# Fitting a nanobody to the helices and loop of a DUF4129 protein

A protein surface that mixes hydrophobic side chains with polar groups poses two problems at once. A binder must cover the greasy parts closely, and it must replace the hydrogen bonds that any buried polar group once made with water. The site studied here, formed by helices and a loop on a bacterial DUF4129 domain-containing protein, was such a surface.

Target sequence: MWILTTIGFFSIVQKPRQSGLTIRSRVATDLDRLRTTYLPTLSATVAGAGTDYPYRATVGREEFALALAQIARDITYANFKGEVARRHGHERERTYSKVWGVLQELEGGSS

Starting nanobody: QVQLQESGGGLVQAGGSLRLSCAASGNTSGYYLMGWYRQAPGKEREFVAAIYSSGAALYADSVKGRFTISRDNAKNTVYLQMNSLKPEDTAVYYCASGGPRYWGQGTQVTVSS

This is the structural model for those sequences.
């Protein structure tokens, strides 16, 4: 799963033989913010442990599900990109706007 | 602004119980996760328990089955029921909000053997 949130951008997978989940980020502070705001059982951030993402941590499946449900309940903004700009500034908002632009290609199978 | 006030700490014998309270005042809208952290002398502050506004709770492995967190939304108060206390539970216990970076002043819990 990939999620774009006002907390950060995360990739969530289950590794082979893992009972829990691995949460990966491009930015260490995204994982730190997730830990302090929604997911206090998220393990310490490990840097440089993989090839696809520079930062990762682990968490139990049920704990992640509860956190994701609460993130959804806490949506109070009318505009996601505007809220990202308000919380994290224009540089982060511009990056997410590029993702929004790429995803427009889904609207007619055009590229 | 939110202010957090802890109470209920003290000295207790091993095997005993304590109930901590955290009263929140000020603008409490947007407090999605409230919880307890603790810090023993010379150690890092560690997570103990947290509760969402929904009533769902999270616990550190070291306290599961012994501690119960609960919430009274009408009173803006979070409780930590601590049972079967051990000397290693001795610490200053801090109430915390998951959204804003506010901490209470802490309440001392001392568990004697």
């Amino acid at each position: 799963m990939w999620i774009l949130t006002t907390i950060g951008f995360f990739s969530i997978v289950q590794k082979p033989r893992q009972s829990g989940l691995t949460i990966r980020s491009r930015v260490a502070t995204d994982l730190d913010r997730l830990r302090t705001t929604y997911l206090p059982t998220l393990s310490a951030t490990v840097a440089g442990a993989g090839t696809d993402y520079p930062y990762r941590a682990t968490v139990g499946r049920e704990e992640f599900a509860l956190a994701l449900a609460q993130i959804a309940r806490d949506i109070t903004y009318a505009n996601f990109k505007g809220e990202v700009a308000r919380r994290h500034g224009h540089e982060r908002e511009r990056t997410y706007s590029k993702v929004w632009g790429v995803l427009q290609e889904l609207e007619g199978g055009s590229s | 602004q939110v202010q957090l006030q802890e109470s209920g700490g003290g000295l207790v014998q091993a095997g005993g119980s304590l109930r901590l309270s955290c009263a929140a005042s000020g603008n409490t809208s947007g407090y999605y996760l409230m919880g307890w952290y603790r810090q023993a002398p010379g150690k890092e502050r560690e997570f103990v328990a947290a509760i969402y506004s929904s009533g769902a709770a999270l616990y550190a492995d070291s306290v599961k089955g012994r501690f119960t967190i609960s919430r009274d939304n009408a009173k803006n108060t979070v409780y930590l029921q601590m049972n079967s206390l051990k000397p290693e539970d001795t610490a200053v216990y801090y109430c915390a909000s998951g959204g804003p970076r506010y901490w209470g002043q802490g309440t001392q819990v001392t568990v004697s053997s």

Nothing was measured: every structure was predicted, and every effect on binding was judged from a model's assessment of the interface.

At the start, the nanobody's CDR2 loop lay against target E63, L66 and Q70 and reached across to Y38 and P40. Binder L33 in CDR1 also met Y38 and P40, while framework residue F47 covered target P40 and T41. Each mutant was made from the current lead, the best design up to that point, and compared with it.

## P100→Q

Binder P100, in CDR3, had no lasting contact with the target. Its mutation to glutamine was predicted to be helpful, and the mutant became the current lead. Q100 rested against target T36. Glutamine is longer than proline and restores a backbone NH, either of which may have helped the loop engage.

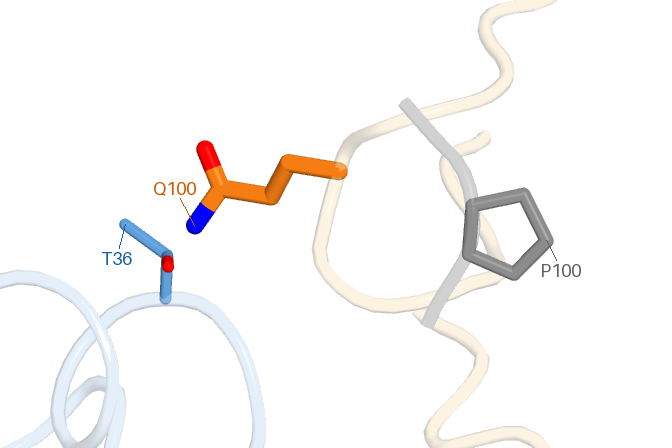
P100→Q near target T36, with the old binder overlaid on the new pose (old side chain gray, new one orange, target residues blue). The close-ups each come from a single predicted structure, whose polar contacts are dashed; the text follows the consensus of the predictions, so the two can differ.

## S54→L

In CDR2, binder S54 only grazed target Q70 and R73. With leucine there, the nanobody was less likely to bind, by the model, and could not be placed with confidence. A bulky hydrocarbon probably suited these polar neighbors less than a small hydroxyl group did.

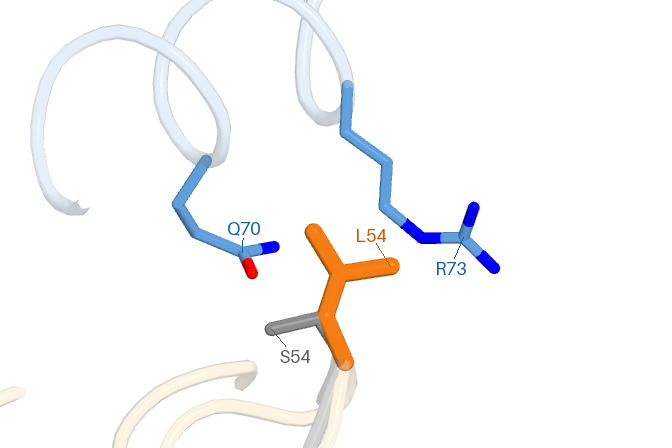
S54→L beside target Q70 and R73.

## S53→H

The adjacent binder serine, S53, was hydrogen-bonded to target Q70. Replacing it with histidine was predicted to be harmful, and no reliable binding geometry emerged. Histidine can also form hydrogen bonds, but its ring may have been too large to do so at the same spacing.

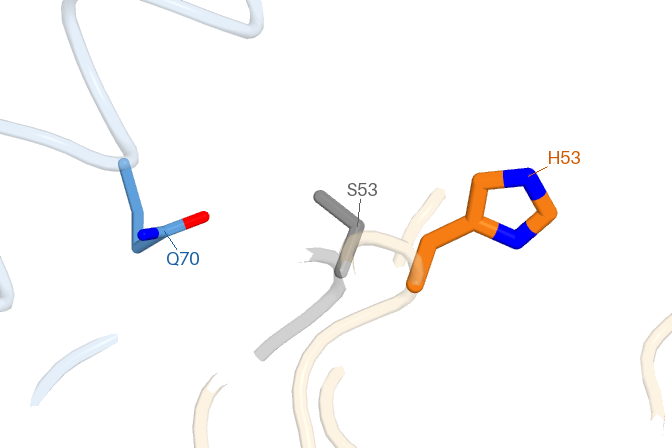
S53→H with target Q70.

## Y52→R

Binder Y52 formed a hydrogen bond to the backbone of target Y38 and lay against L66 and Q70. Arginine made binding far less likely, by the model, and left the arrangement of the complex uncertain. The mutation presumably put a charge where an aromatic ring had shielded a hydrophobic surface.

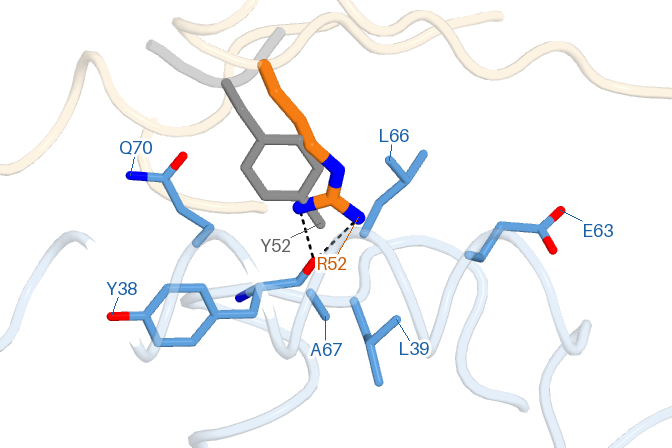
Y52→R among target Y38, L39, E63, L66, A67 and Q70.

## A56→G

The methyl group of binder A56, in CDR2, sat against target L66. Removing it by mutation to glycine was predicted to be helpful, so the current lead became P100→Q + A56→G.

G56 hardly reached L66, but its neighbors gained contacts: binder Y52 with target A67, binder L58 with target T41, and a hydrogen bond from the binder's S53 backbone to target Q70. A smaller, more flexible residue may have let the whole loop settle closer.

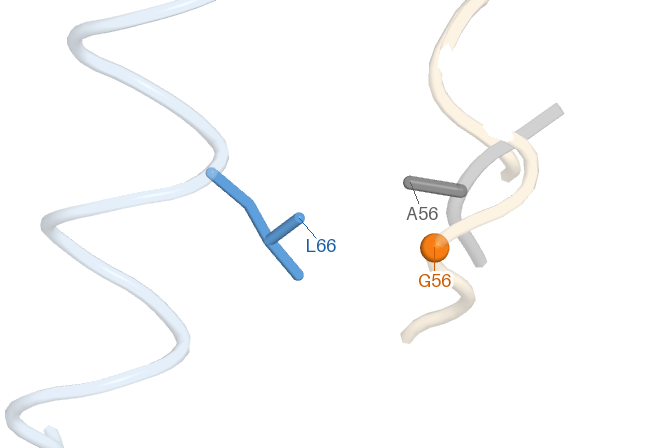
A56→G next to target L66.

## Y52→R

Arginine was tried again in the new lead, where binder Y52 touched target A67 as well as L66, Q70 and the Y38 backbone. The prediction was once more strongly harmful, with no dependable pose. The adjustment in CDR2 had apparently made the position no more tolerant of a long, charged side chain.

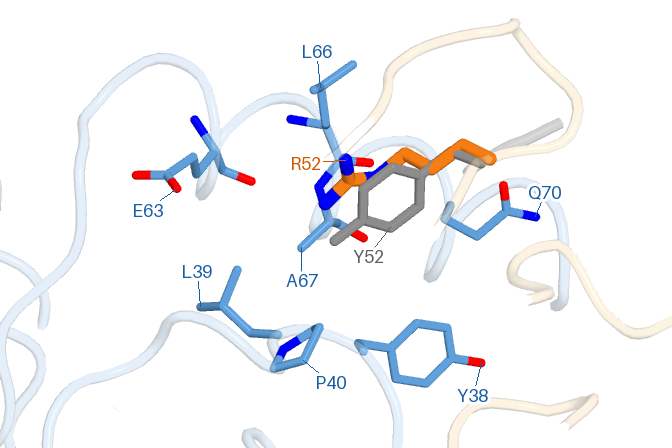
Y52→R overlaid on the earlier design's pose, with target residues including Y38, L66, A67 and Q70.

## Y31→V

Binder Y31, in CDR1, made only glancing contact with target D74. The model rated the valine mutant less likely to bind.

V31 found no steady partner. Binder F47 gained contact with target T41 while L58 lost it, and backbone hydrogen bonds disappeared between binder S53 and target Q70 and between binder Q100 and target T36. The branched valine may have shifted the loop, although these contacts did not establish a cause.

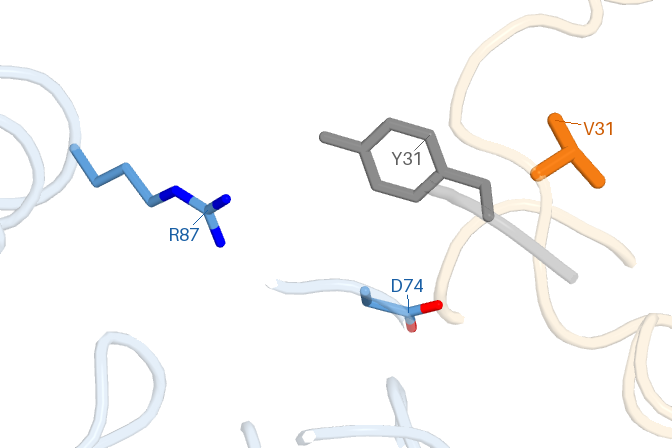
Y31→V with target D74 and R87.

## L58→Y

Binder L58, in CDR2, nestled against target P40, T41 and E63. Enlarging it to tyrosine was predicted to be very harmful.

Y58 kept the same partners, and binder Y32 even gained contacts with target T37 and Y38. Binder R101 also moved away from the like-charged target R87, though the S53 backbone bond was lost. These changes did not explain so large a penalty; the rigid ring may simply have fitted less well than leucine.

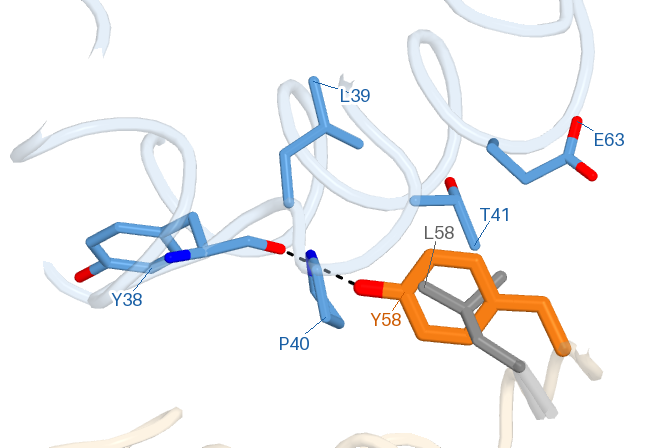
L58→Y beside target Y38, L39, P40, T41 and E63.

## Y52→G

This mutation removed the binder side chain that bridged the target's Y38 backbone and its L66, A67 and Q70. By the model, the mutant was much less likely to bind, and its position on the target was unresolved. Glycine adds neither charge nor bulk, which suggested that losing the tyrosine was damaging in itself.

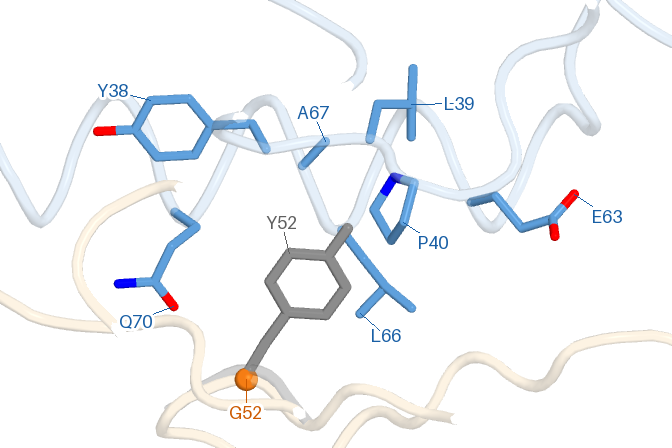
Y52→G overlaid on the earlier design's pose, with target residues including Y38, L66, A67 and Q70.

## G99→Y

In CDR3, binder G99 brushed target T36 and T37. A tyrosine here was predicted to do considerable harm.

Y99 did lean on T37, and binder S54 gained a hydrogen bond to target Q70. However, the binder's S53 and Q100 backbone bonds were lost, along with the contact between L58 and target T41. The loop may have needed glycine's small size or conformational freedom.

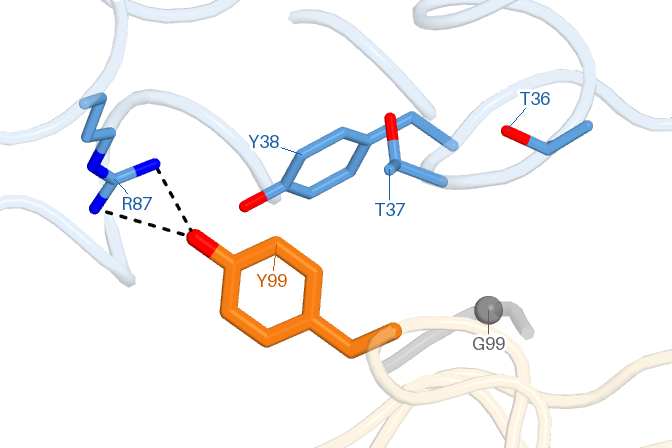
G99→Y near target T36, T37, Y38 and R87.

## L58→R

Arginine next replaced binder L58, which touched target P40, T41 and the acidic E63. Binding became far less likely, by the model. No convincing pose was found, so there was no evidence of a salt bridge. Together with the tyrosine mutant, this pointed to a preference for a medium-sized aliphatic side chain.

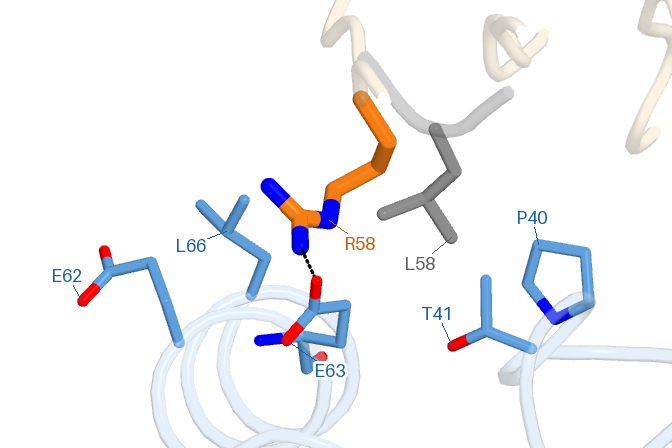
L58→R with target P40, T41, E62, E63 and L66.

## L33→N

Binder L33 lay against target Y38. Asparagine, similar in size but polar, was predicted to be highly harmful, and the model could not settle on a complex. An amide was probably a poor substitute for hydrocarbon next to the aromatic ring.

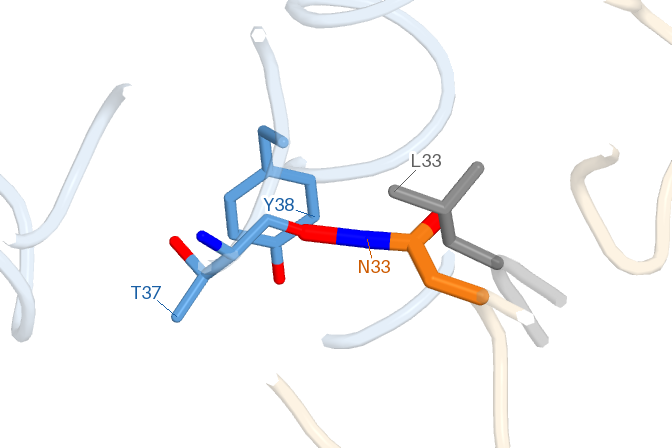
L33→N beside target T37 and Y38.

## Y52→D

Aspartate took the place of binder Y52, with its bond to the target's Y38 backbone and its packing on L66, A67 and Q70. The model judged this mutant far less likely to bind and gave no trustworthy pose. A positive charge, a negative charge and no side chain had now fared alike, plausibly because none reproduced tyrosine's ring and hydroxyl group.

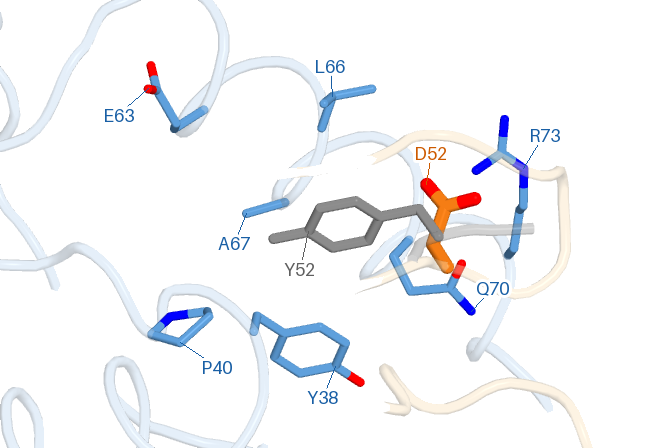
Y52→D among target residues including Y38, E63, L66, A67 and Q70.

## G98→Q

Binder G98, in CDR3, lightly touched target T36 and T37. Glutamine was predicted to be harmless but no better, and it was not carried forward.

Q98 made no persistent contact. Binder Y52 gained packing on target Y38 and binder S54 bonded to target Q70, perhaps offsetting the loss of the S53 and Q100 backbone bonds and of L58's contact with target T41. The same losses had accompanied Y31→V and G99→Y, so they alone could not account for those outcomes.

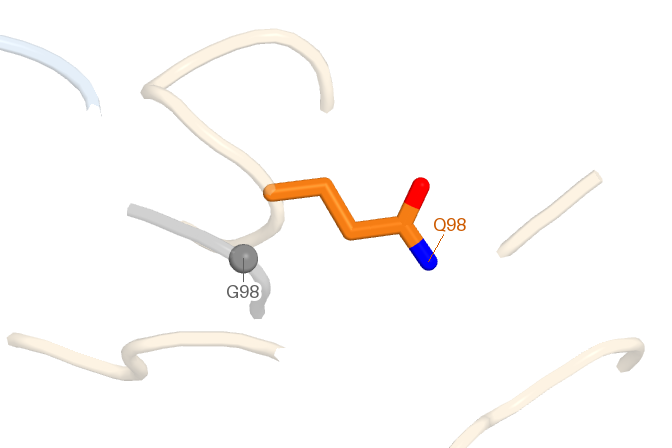
G98→Q, with no target residue near enough to be drawn.

## G30→I

Binder G30, in CDR1, skimmed target D74. With isoleucine in its place, the nanobody was far more likely to bind, by the model, and the mutation joined the current lead.

I30 itself had no stable contact with the target, and the S53 backbone bond was lost. Nearby, however, binder Y32 gained a hydrogen bond to the backbone of target T37 and packed against T37 and Y38. The benefit was probably indirect, with the less flexible isoleucine favoring a loop shape that presented Y32 to the target.

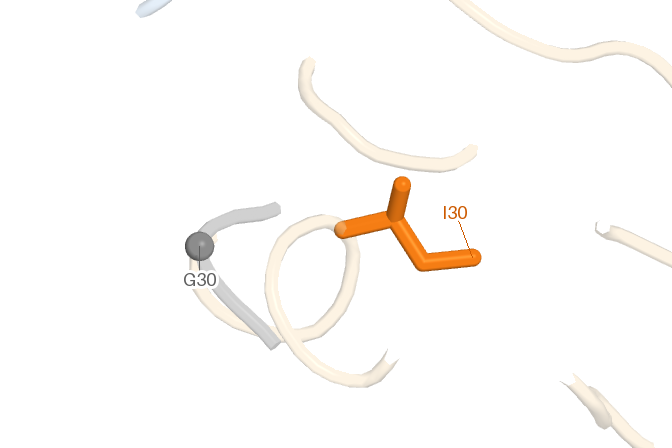
G30→I, with the old binder overlaid on the new pose and no target residue near enough to be drawn.

## Y32→R

Binder Y32 now bonded to the target's T37 backbone and touched T37, Y38, Q70 and D74. Mutating it to arginine was predicted to be severely harmful.

R32 stayed against Y38 and formed a salt bridge with D74, but it gave up T37 and Q70 and came close to the positively charged target R87. The binder's Q100 backbone bond and L58's contact with target T41 also vanished. Repulsion and lost packing likely outweighed the new ion pair.

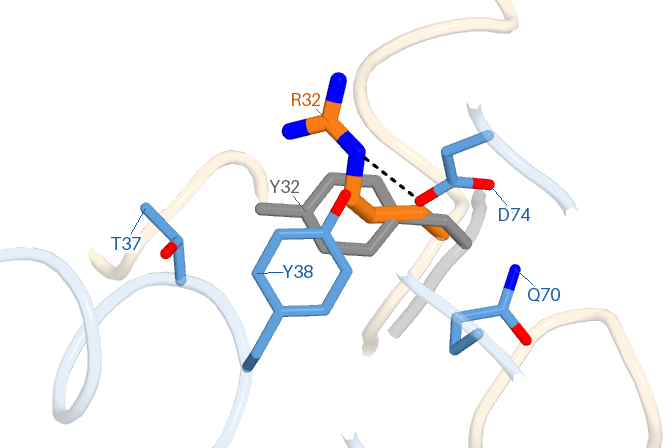
Y32→R with target T37, Y38, Q70 and D74.

## The resulting design

The best design was G30→I + A56→G + P100→Q. It had a confidently predicted interface and was far more likely to bind than the starting nanobody, by the model.

Final sequence: QVQLQESGGGLVQAGGSLRLSCAASGNTSIYYLMGWYRQAPGKEREFVAAIYSSGGALYADSVKGRFTISRDNAKNTVYLQMNSLKPEDTAVYYCASGGQRYWGQGTQVTVSS

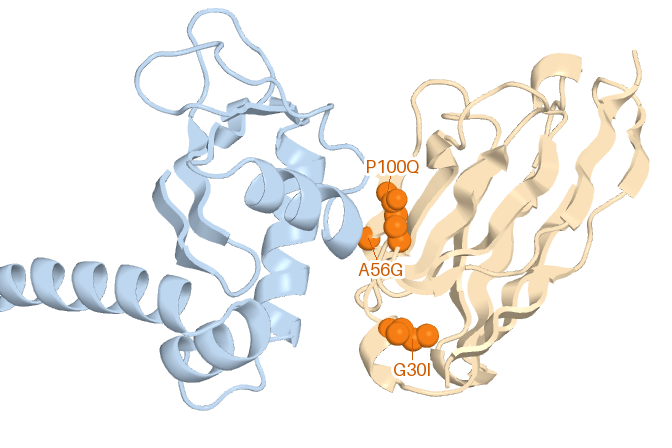
The whole final complex, with the target pale blue, the binder pale orange and the side chains that differ from the start as orange spheres.

## What this target wants from a binder

The predictions favored tyrosines at binder positions 32 and 52, each combining broad packing with a hydrogen bond to the target backbone, at T37 and Y38 respectively. They favored leucine at position 33, against target Y38, and at 58, against target P40, T41 and E63. Small polar serines at 53 and 54 suited target Q70, and glutamine at 100 engaged target T36 through packing and a backbone hydrogen bond. Binder F47 also covered the target loop but was never varied.

Around these contacts, the model preferred isoleucine at binder position 30 and glycine at 56, probably for their effects on loop shape, and tyrosine over valine at 31. The changes it disfavored were added bulk at 53, 54, 58 or 99, a polar amide at 33, and charged residues at 32, 52 or 58, even where an opposite charge lay nearby on the target.